# Reading a minibinder's interface with a YfbU family protein

The target is a YfbU family protein: MKLSDGEKIIVLMLTELYEKLGIDGEMDPDFLRSAIFNDKLWGIRWKYTGIPFSEADDPAVVRVVVDILDMWSFIERSYAELNEAQKAELATHVPHFGKDPKFHGFDGNNEGEYMGTALFLVNELERFEEFKGRSFNCHHPSIEMHRRMLEVFEPIRKGLGFRSLSIGELATILNAQVHPSAREA

The starting minibinder is: MPLWRLKKEVKAALKPVLTGPHLESLLMQESKQGVKDWLDQAIRIVKDPIARQAIKDAKQKFFGGQ

Every structure and every effect on binding described here is computed, not measured in an experiment.

## The faces of binder helices 1 and 2

Q: Does M28Y, in helix 2, leave predicted binding intact?

A: No, it impairs it. The methionine rests against target W46, whereas tyrosine gives up that contact and only grazes target V66, R127 and F128. A flexible chain probably fits here better than a rigid ring. The starting design remains the current lead.

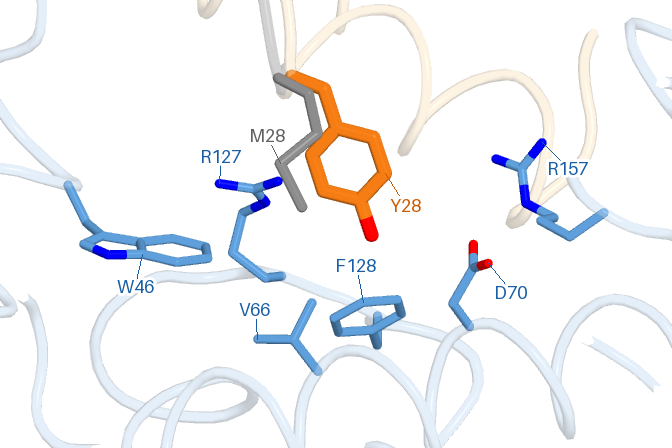
M28Y is shown with the old side chain in gray, the new one in orange, and target residues including W46, V66 and F128 in blue. The close-ups each come from a single predicted structure, whose polar contacts are dashed; some don't hold up in repeat predictions, and the text doesn't count them.

Q: Is E24D, also in helix 2, an upgrade over the current lead?

A: No, it is predicted to be a steep downgrade. Glutamate lies against target R127 and F128, forming a salt bridge with the first and a hydrogen bond to the backbone of the second. With aspartate, the binder cannot be placed reliably. The shorter acid may fail to reach those partners.

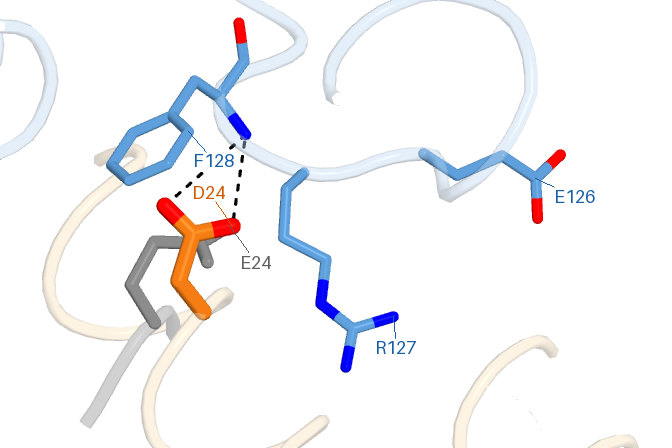
E24D is shown beside target E126, R127 and F128.

Q: Does K11R, in helix 1, reduce predicted binding?

A: Yes, it reduces it. Both side chains form a salt bridge with target E129, but only lysine also hydrogen-bonds to the backbone of target E126. The shape of the charged group seems to matter along with its sign.

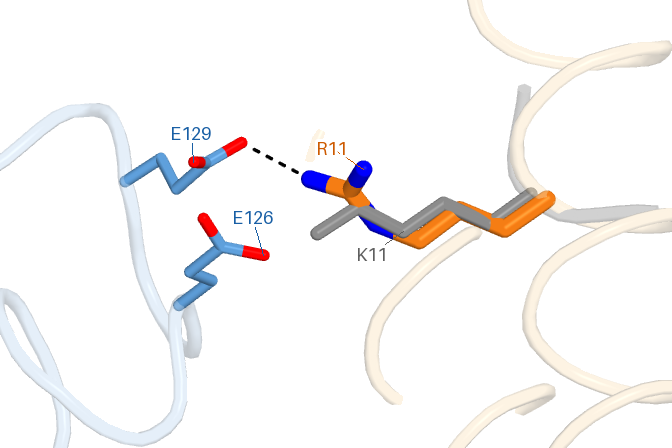
K11R is shown with target E126 and E129.

## Helix 3 and the wider interface

Q: Does modelled binding survive I45M, in helix 3?

A: Yes, and it improves. Both residues sit against target F162, so the contacts alone do not explain the gain. Unbranched methionine may adapt more easily to the ring. I45M joins the current lead.

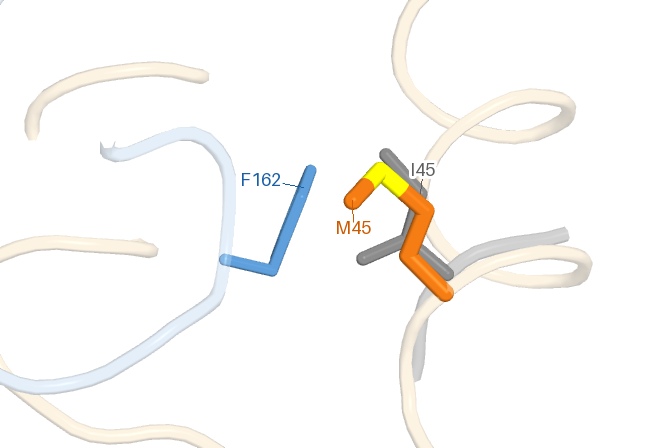
I45M is shown next to target F162.

Q: Is P21L in helix 2, combined with A42G and M45E in helix 3, an upgrade?

A: No, it is a large predicted downgrade. Proline fits against target S73, F74 and R77, and leucine keeps only F74. Glycine hardly reaches target F162, while glutamate lies against that residue and hydrogen-bonds to its backbone. Elsewhere, binder L3 loses target G50, and binder T19 loses its hydrogen bond to target R77. This trial cannot apportion blame among the changes.

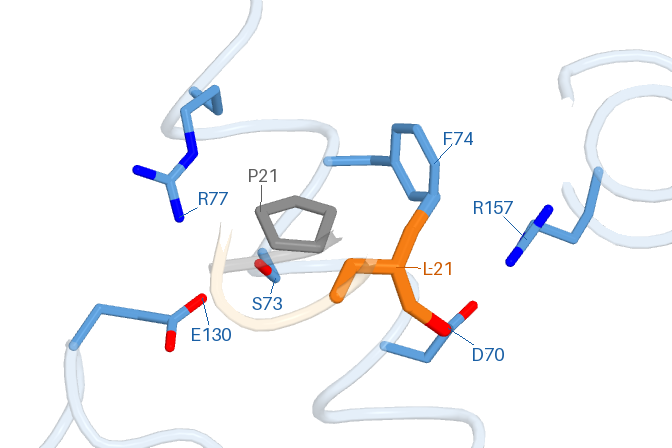
P21L is shown among target residues including S73, F74 and R77.

Q: Do L3R and K15R in helix 1, with E30D in a loop, reduce computed binding?

A: Yes, sharply. Binder L3 contacts target T49 and G50, but arginine keeps only G50, and binder W4 loses its hydrogen bond to target E26. Position 15 retains its salt bridge with target E129, and position 30 has no lasting contact either way. Disturbance at the start of helix 1 is a plausible cause, though it is not isolated.

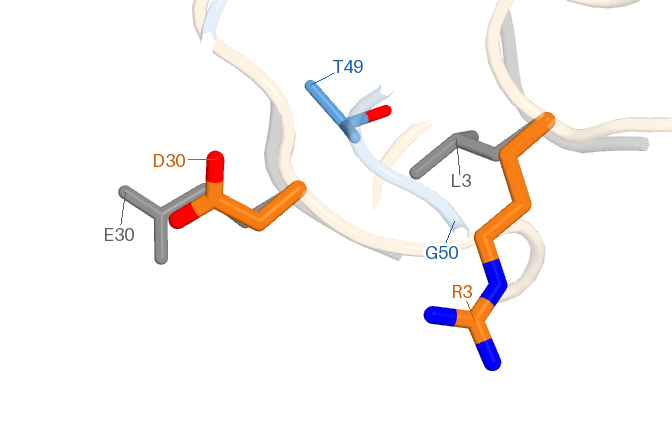
L3R and E30D are shown with target T49 and G50.

Q: Does Q41I, in helix 3, leave predicted binding intact?

A: Yes, essentially untouched. Glutamine leans on target F162 and isoleucine merely brushes it, which suggests that this contact contributes little. The current lead keeps Q41.

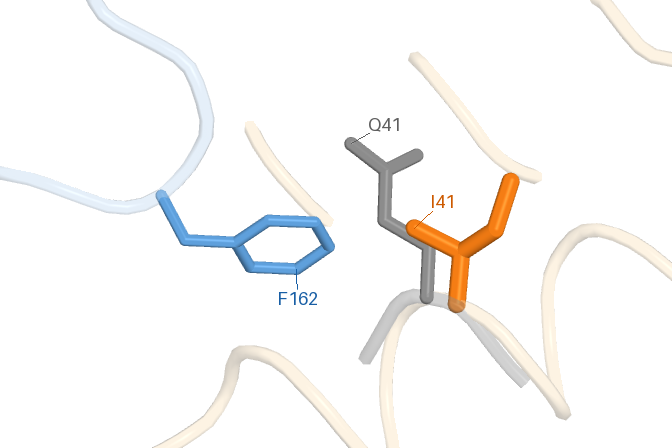
Q41I is shown beside target F162.

## Binder positions 24 and 42

Q: Is E24N an upgrade over the current lead?

A: Yes, it is a predicted upgrade, and it is carried forward. Asparagine gives up the salt bridge with target R127, keeps the contacts with target F128, and adds hydrogen bonds to target S73 and E130. The gain comes even though binder K7 now sits near the like-charged R127. Aspartate has much the same length, so its poor showing may also reflect charge: an amide can donate a hydrogen bond to E130, where a short acid would be repelled.

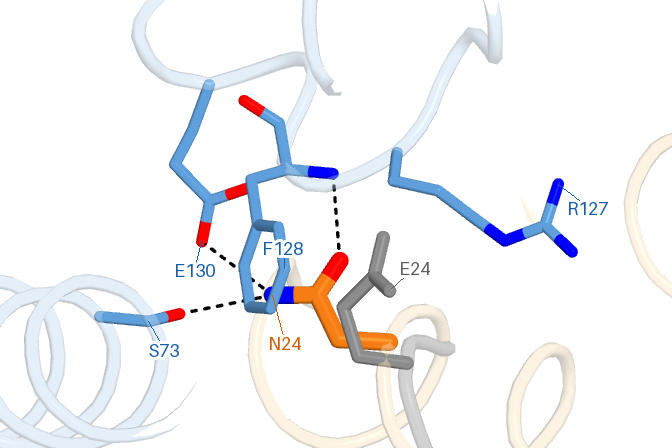
E24N is shown with target S73, R127, F128 and E130.

Q: Does A42F, in helix 3, reduce predicted binding?

A: Yes, severely. Alanine tucks its methyl group against target F162, while the phenylalanine variant yields no dependable bound arrangement. There is probably too little room for another ring.

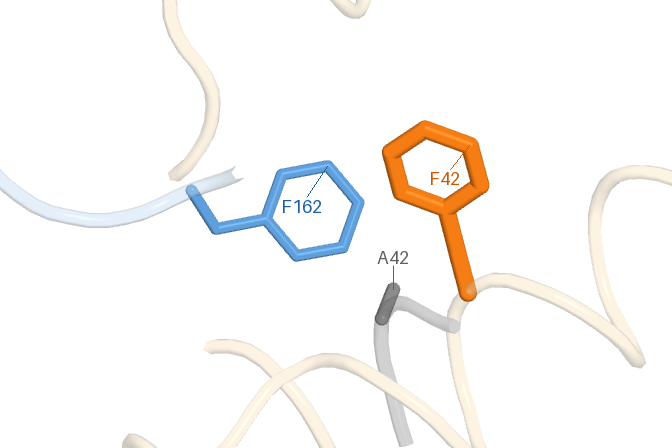
A42F is shown next to target F162.

Q: Does A42L leave computed binding intact?

A: No, it greatly impairs it. Leucine still meets target F162, but a hydrogen bond between the backbones of binder W4 and target T49 disappears. Extra bulk here may strain the fit elsewhere, even while the local contact survives.

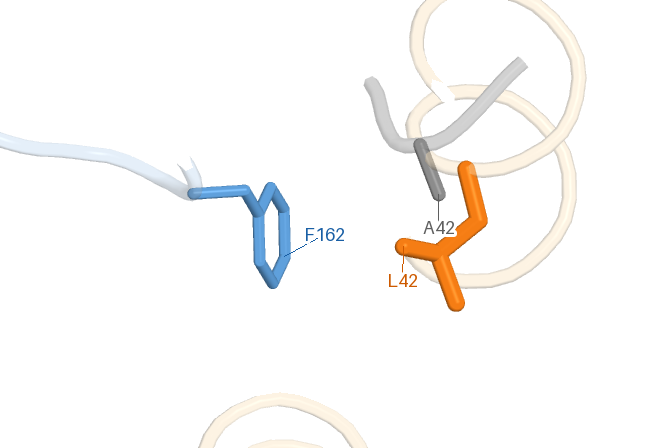
A42L is shown with target F162.

Q: Is N24Y a step up from the current lead?

A: No, it is predicted to be a step down. Tyrosine trades asparagine's hydrogen bonds for packing against target W46, V66, R127 and F128, and the binder shifts. New contacts appear, including a salt bridge from binder K11 to target E126. However, binder W4 loses its backbone bond to target T49, and binder P21 leaves target R77. Broader packing apparently does not repay those losses.

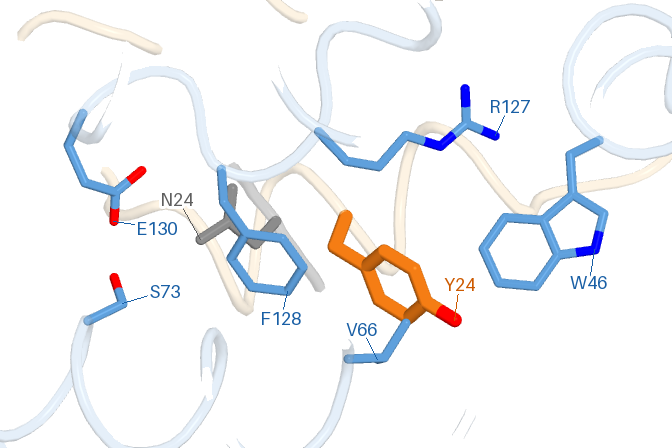
N24Y is shown among target residues including W46, V66, R127 and F128.

Q: Does A42G on its own reduce predicted binding?

A: No, it increases it, and G42 enters the current lead. Glycine has less contact with target F162 than alanine does, but binder M45 now reaches target G161. Taken with the leucine and phenylalanine trials, this suggests that clearing space at position 42 lets helix 3 settle better against the target.

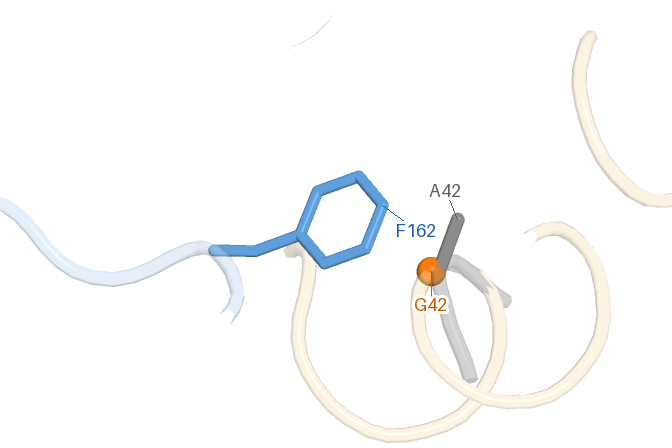
A42G is shown beside target F162.

## Around target F162 and F74

Q: Does M45Q preserve modelled binding?

A: Yes, it is about the same. Methionine's packing against target G161 and F162 gives way to a hydrogen bond with the F162 backbone, apparently an even exchange. The current lead keeps M45.

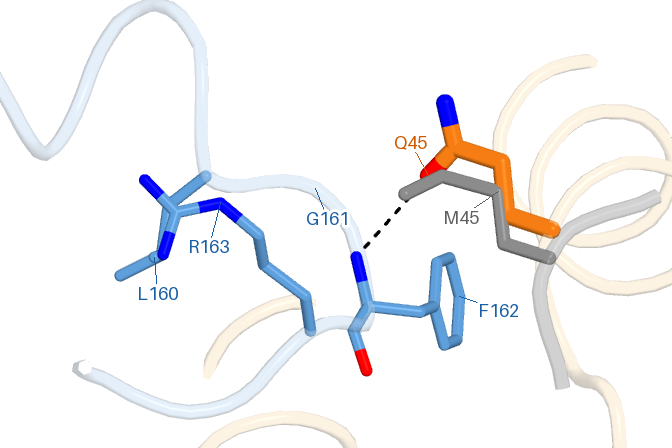
M45Q is shown with target L160, G161, F162 and R163.

Q: Is H22F, in helix 2, an upgrade?

A: No, the prediction is a sideways move. Histidine touches target F162 and hydrogen-bonds to its backbone. Phenylalanine cannot make that bond but spreads across target F74, F162 and R163, which may compensate. Binder H22 stays.

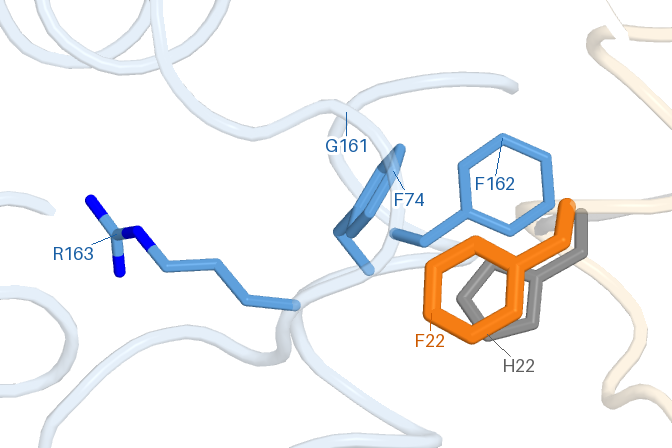
H22F is shown with target F74, G161, F162 and R163.

Q: Do R5D in helix 1, T19P in a loop and M45E in helix 3 together reduce predicted binding?

A: No, they increase it, and all are carried forward. R5D removes a salt bridge with target E26, proline rests on target R77 much as threonine does, and glutamate keeps contact with target F162 while swapping target G161 for a hydrogen bond to the F162 backbone.

The binder's N-terminal contacts also rearrange. Its W4 leaves target E26, its P2 takes over target G50 from L3, and the backbones of L3 and W4 hydrogen-bond to target T49. No single change can claim the credit.

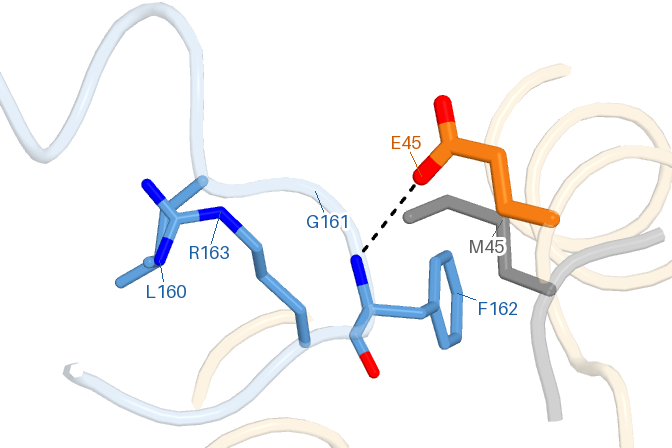
M45E is shown beside target L160, G161, F162 and R163.

Q: Does W38F, in helix 3, leave computed binding intact?

A: Yes, virtually unchanged. Either ring lies against target F162, and with the smaller one, binder L18 makes contact there too. Tryptophan's extra size seems dispensable, though the current lead retains it.

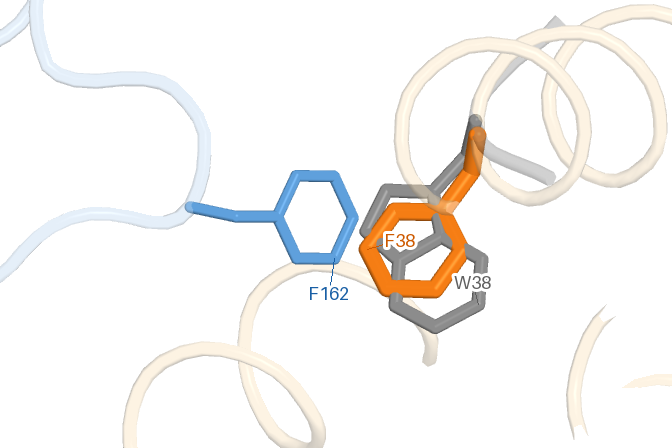
W38F is shown next to target F162.

Q: Is the loop change L18N, together with H22I and E45I, an upgrade?

A: No, it is a major predicted downgrade. In the current lead, binder H22 and E45 both contact target F162 and hydrogen-bond to its backbone, while binder L18 only skims it. The variant has no trustworthy bound model. Isoleucine side chains can make neither bond, and losing both at once may be costly, but L18N could also contribute.

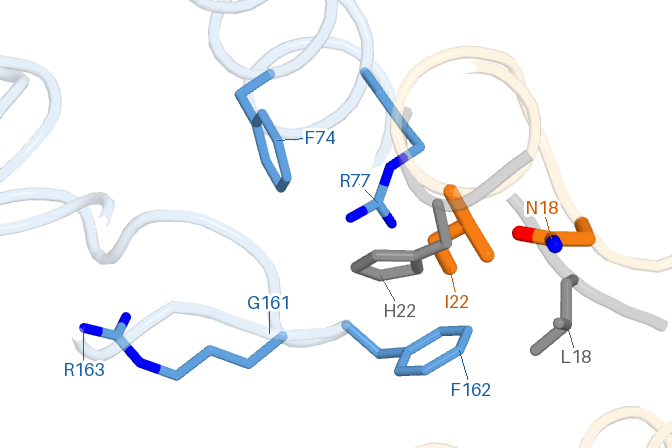
H22I and L18N are shown with target residues including F74, R77 and F162.

Q: Does P21G, in helix 2, reduce predicted binding?

A: Yes, by a wide margin. Proline's packing against target S73, F74 and R77 is replaced by a hydrogen bond from the glycine backbone to S73. The binder shifts: its P2 and L3 lose target G50 and T49, while its W4, K7 and K11 pick up contacts. The proline ring probably supplies both fit and rigidity, consistent with the poor result of the combination containing P21L.

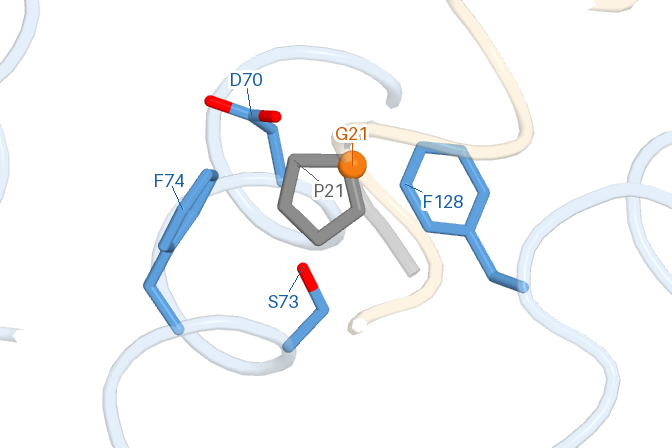
P21G is shown with the old binder laid onto the new pose, beside target D70, S73, F74 and F128.

## The whole interface

The best design carries R5D, T19P, E24N, A42G and I45E relative to the start. It is predicted to bind far better, and its interface is modelled with confidence.

Its sequence is: MPLWDLKKEVKAALKPVLPGPHLNSLLMQESKQGVKDWLDQGIREVKDPIARQAIKDAKQKFFGGQ

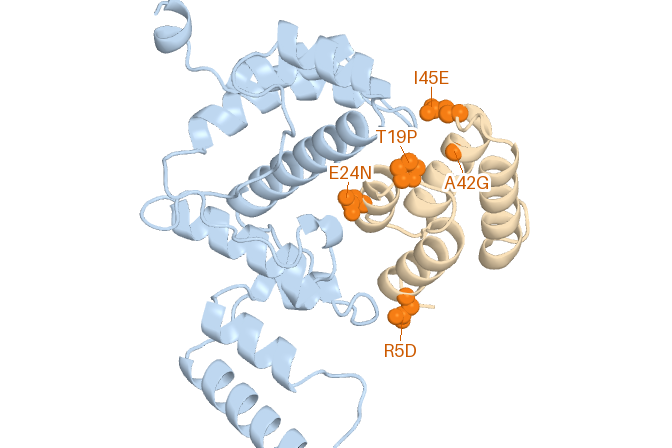
The final complex is shown with the target in pale blue, the binder in pale orange, and side chains that differ from the start as orange spheres.

Along helix 2, the predictions favor proline at position 21, against target S73, F74 and R77, and a small neutral amide at 24, hydrogen-bonded to target S73 and E130. They prefer flexible methionine at 28, against target W46 and V66.

Around target F162, they favor a cradle of binder residues 22, 38, 41, 45 and 46, with glycine leaving room at 42. Histidine or phenylalanine serves at 22, and tryptophan or phenylalanine at 38. Position 45 suits a long, unbranched side chain that can pack there or bond to the target backbone. Methionine and glutamine perform alike, while glutamate is supported only as part of a combination.

At the N-terminal end, the favored design holds L3 and W4 against target T49, and pairs its K8 and K11 with target E126 and E129.

The predictions argue against bulk at 42, glycine at 21, aspartate or tyrosine at 24, tyrosine at 28 and arginine at 11. More tentatively, they warn against giving up both hydrogen bonds to the backbone of target F162 at once.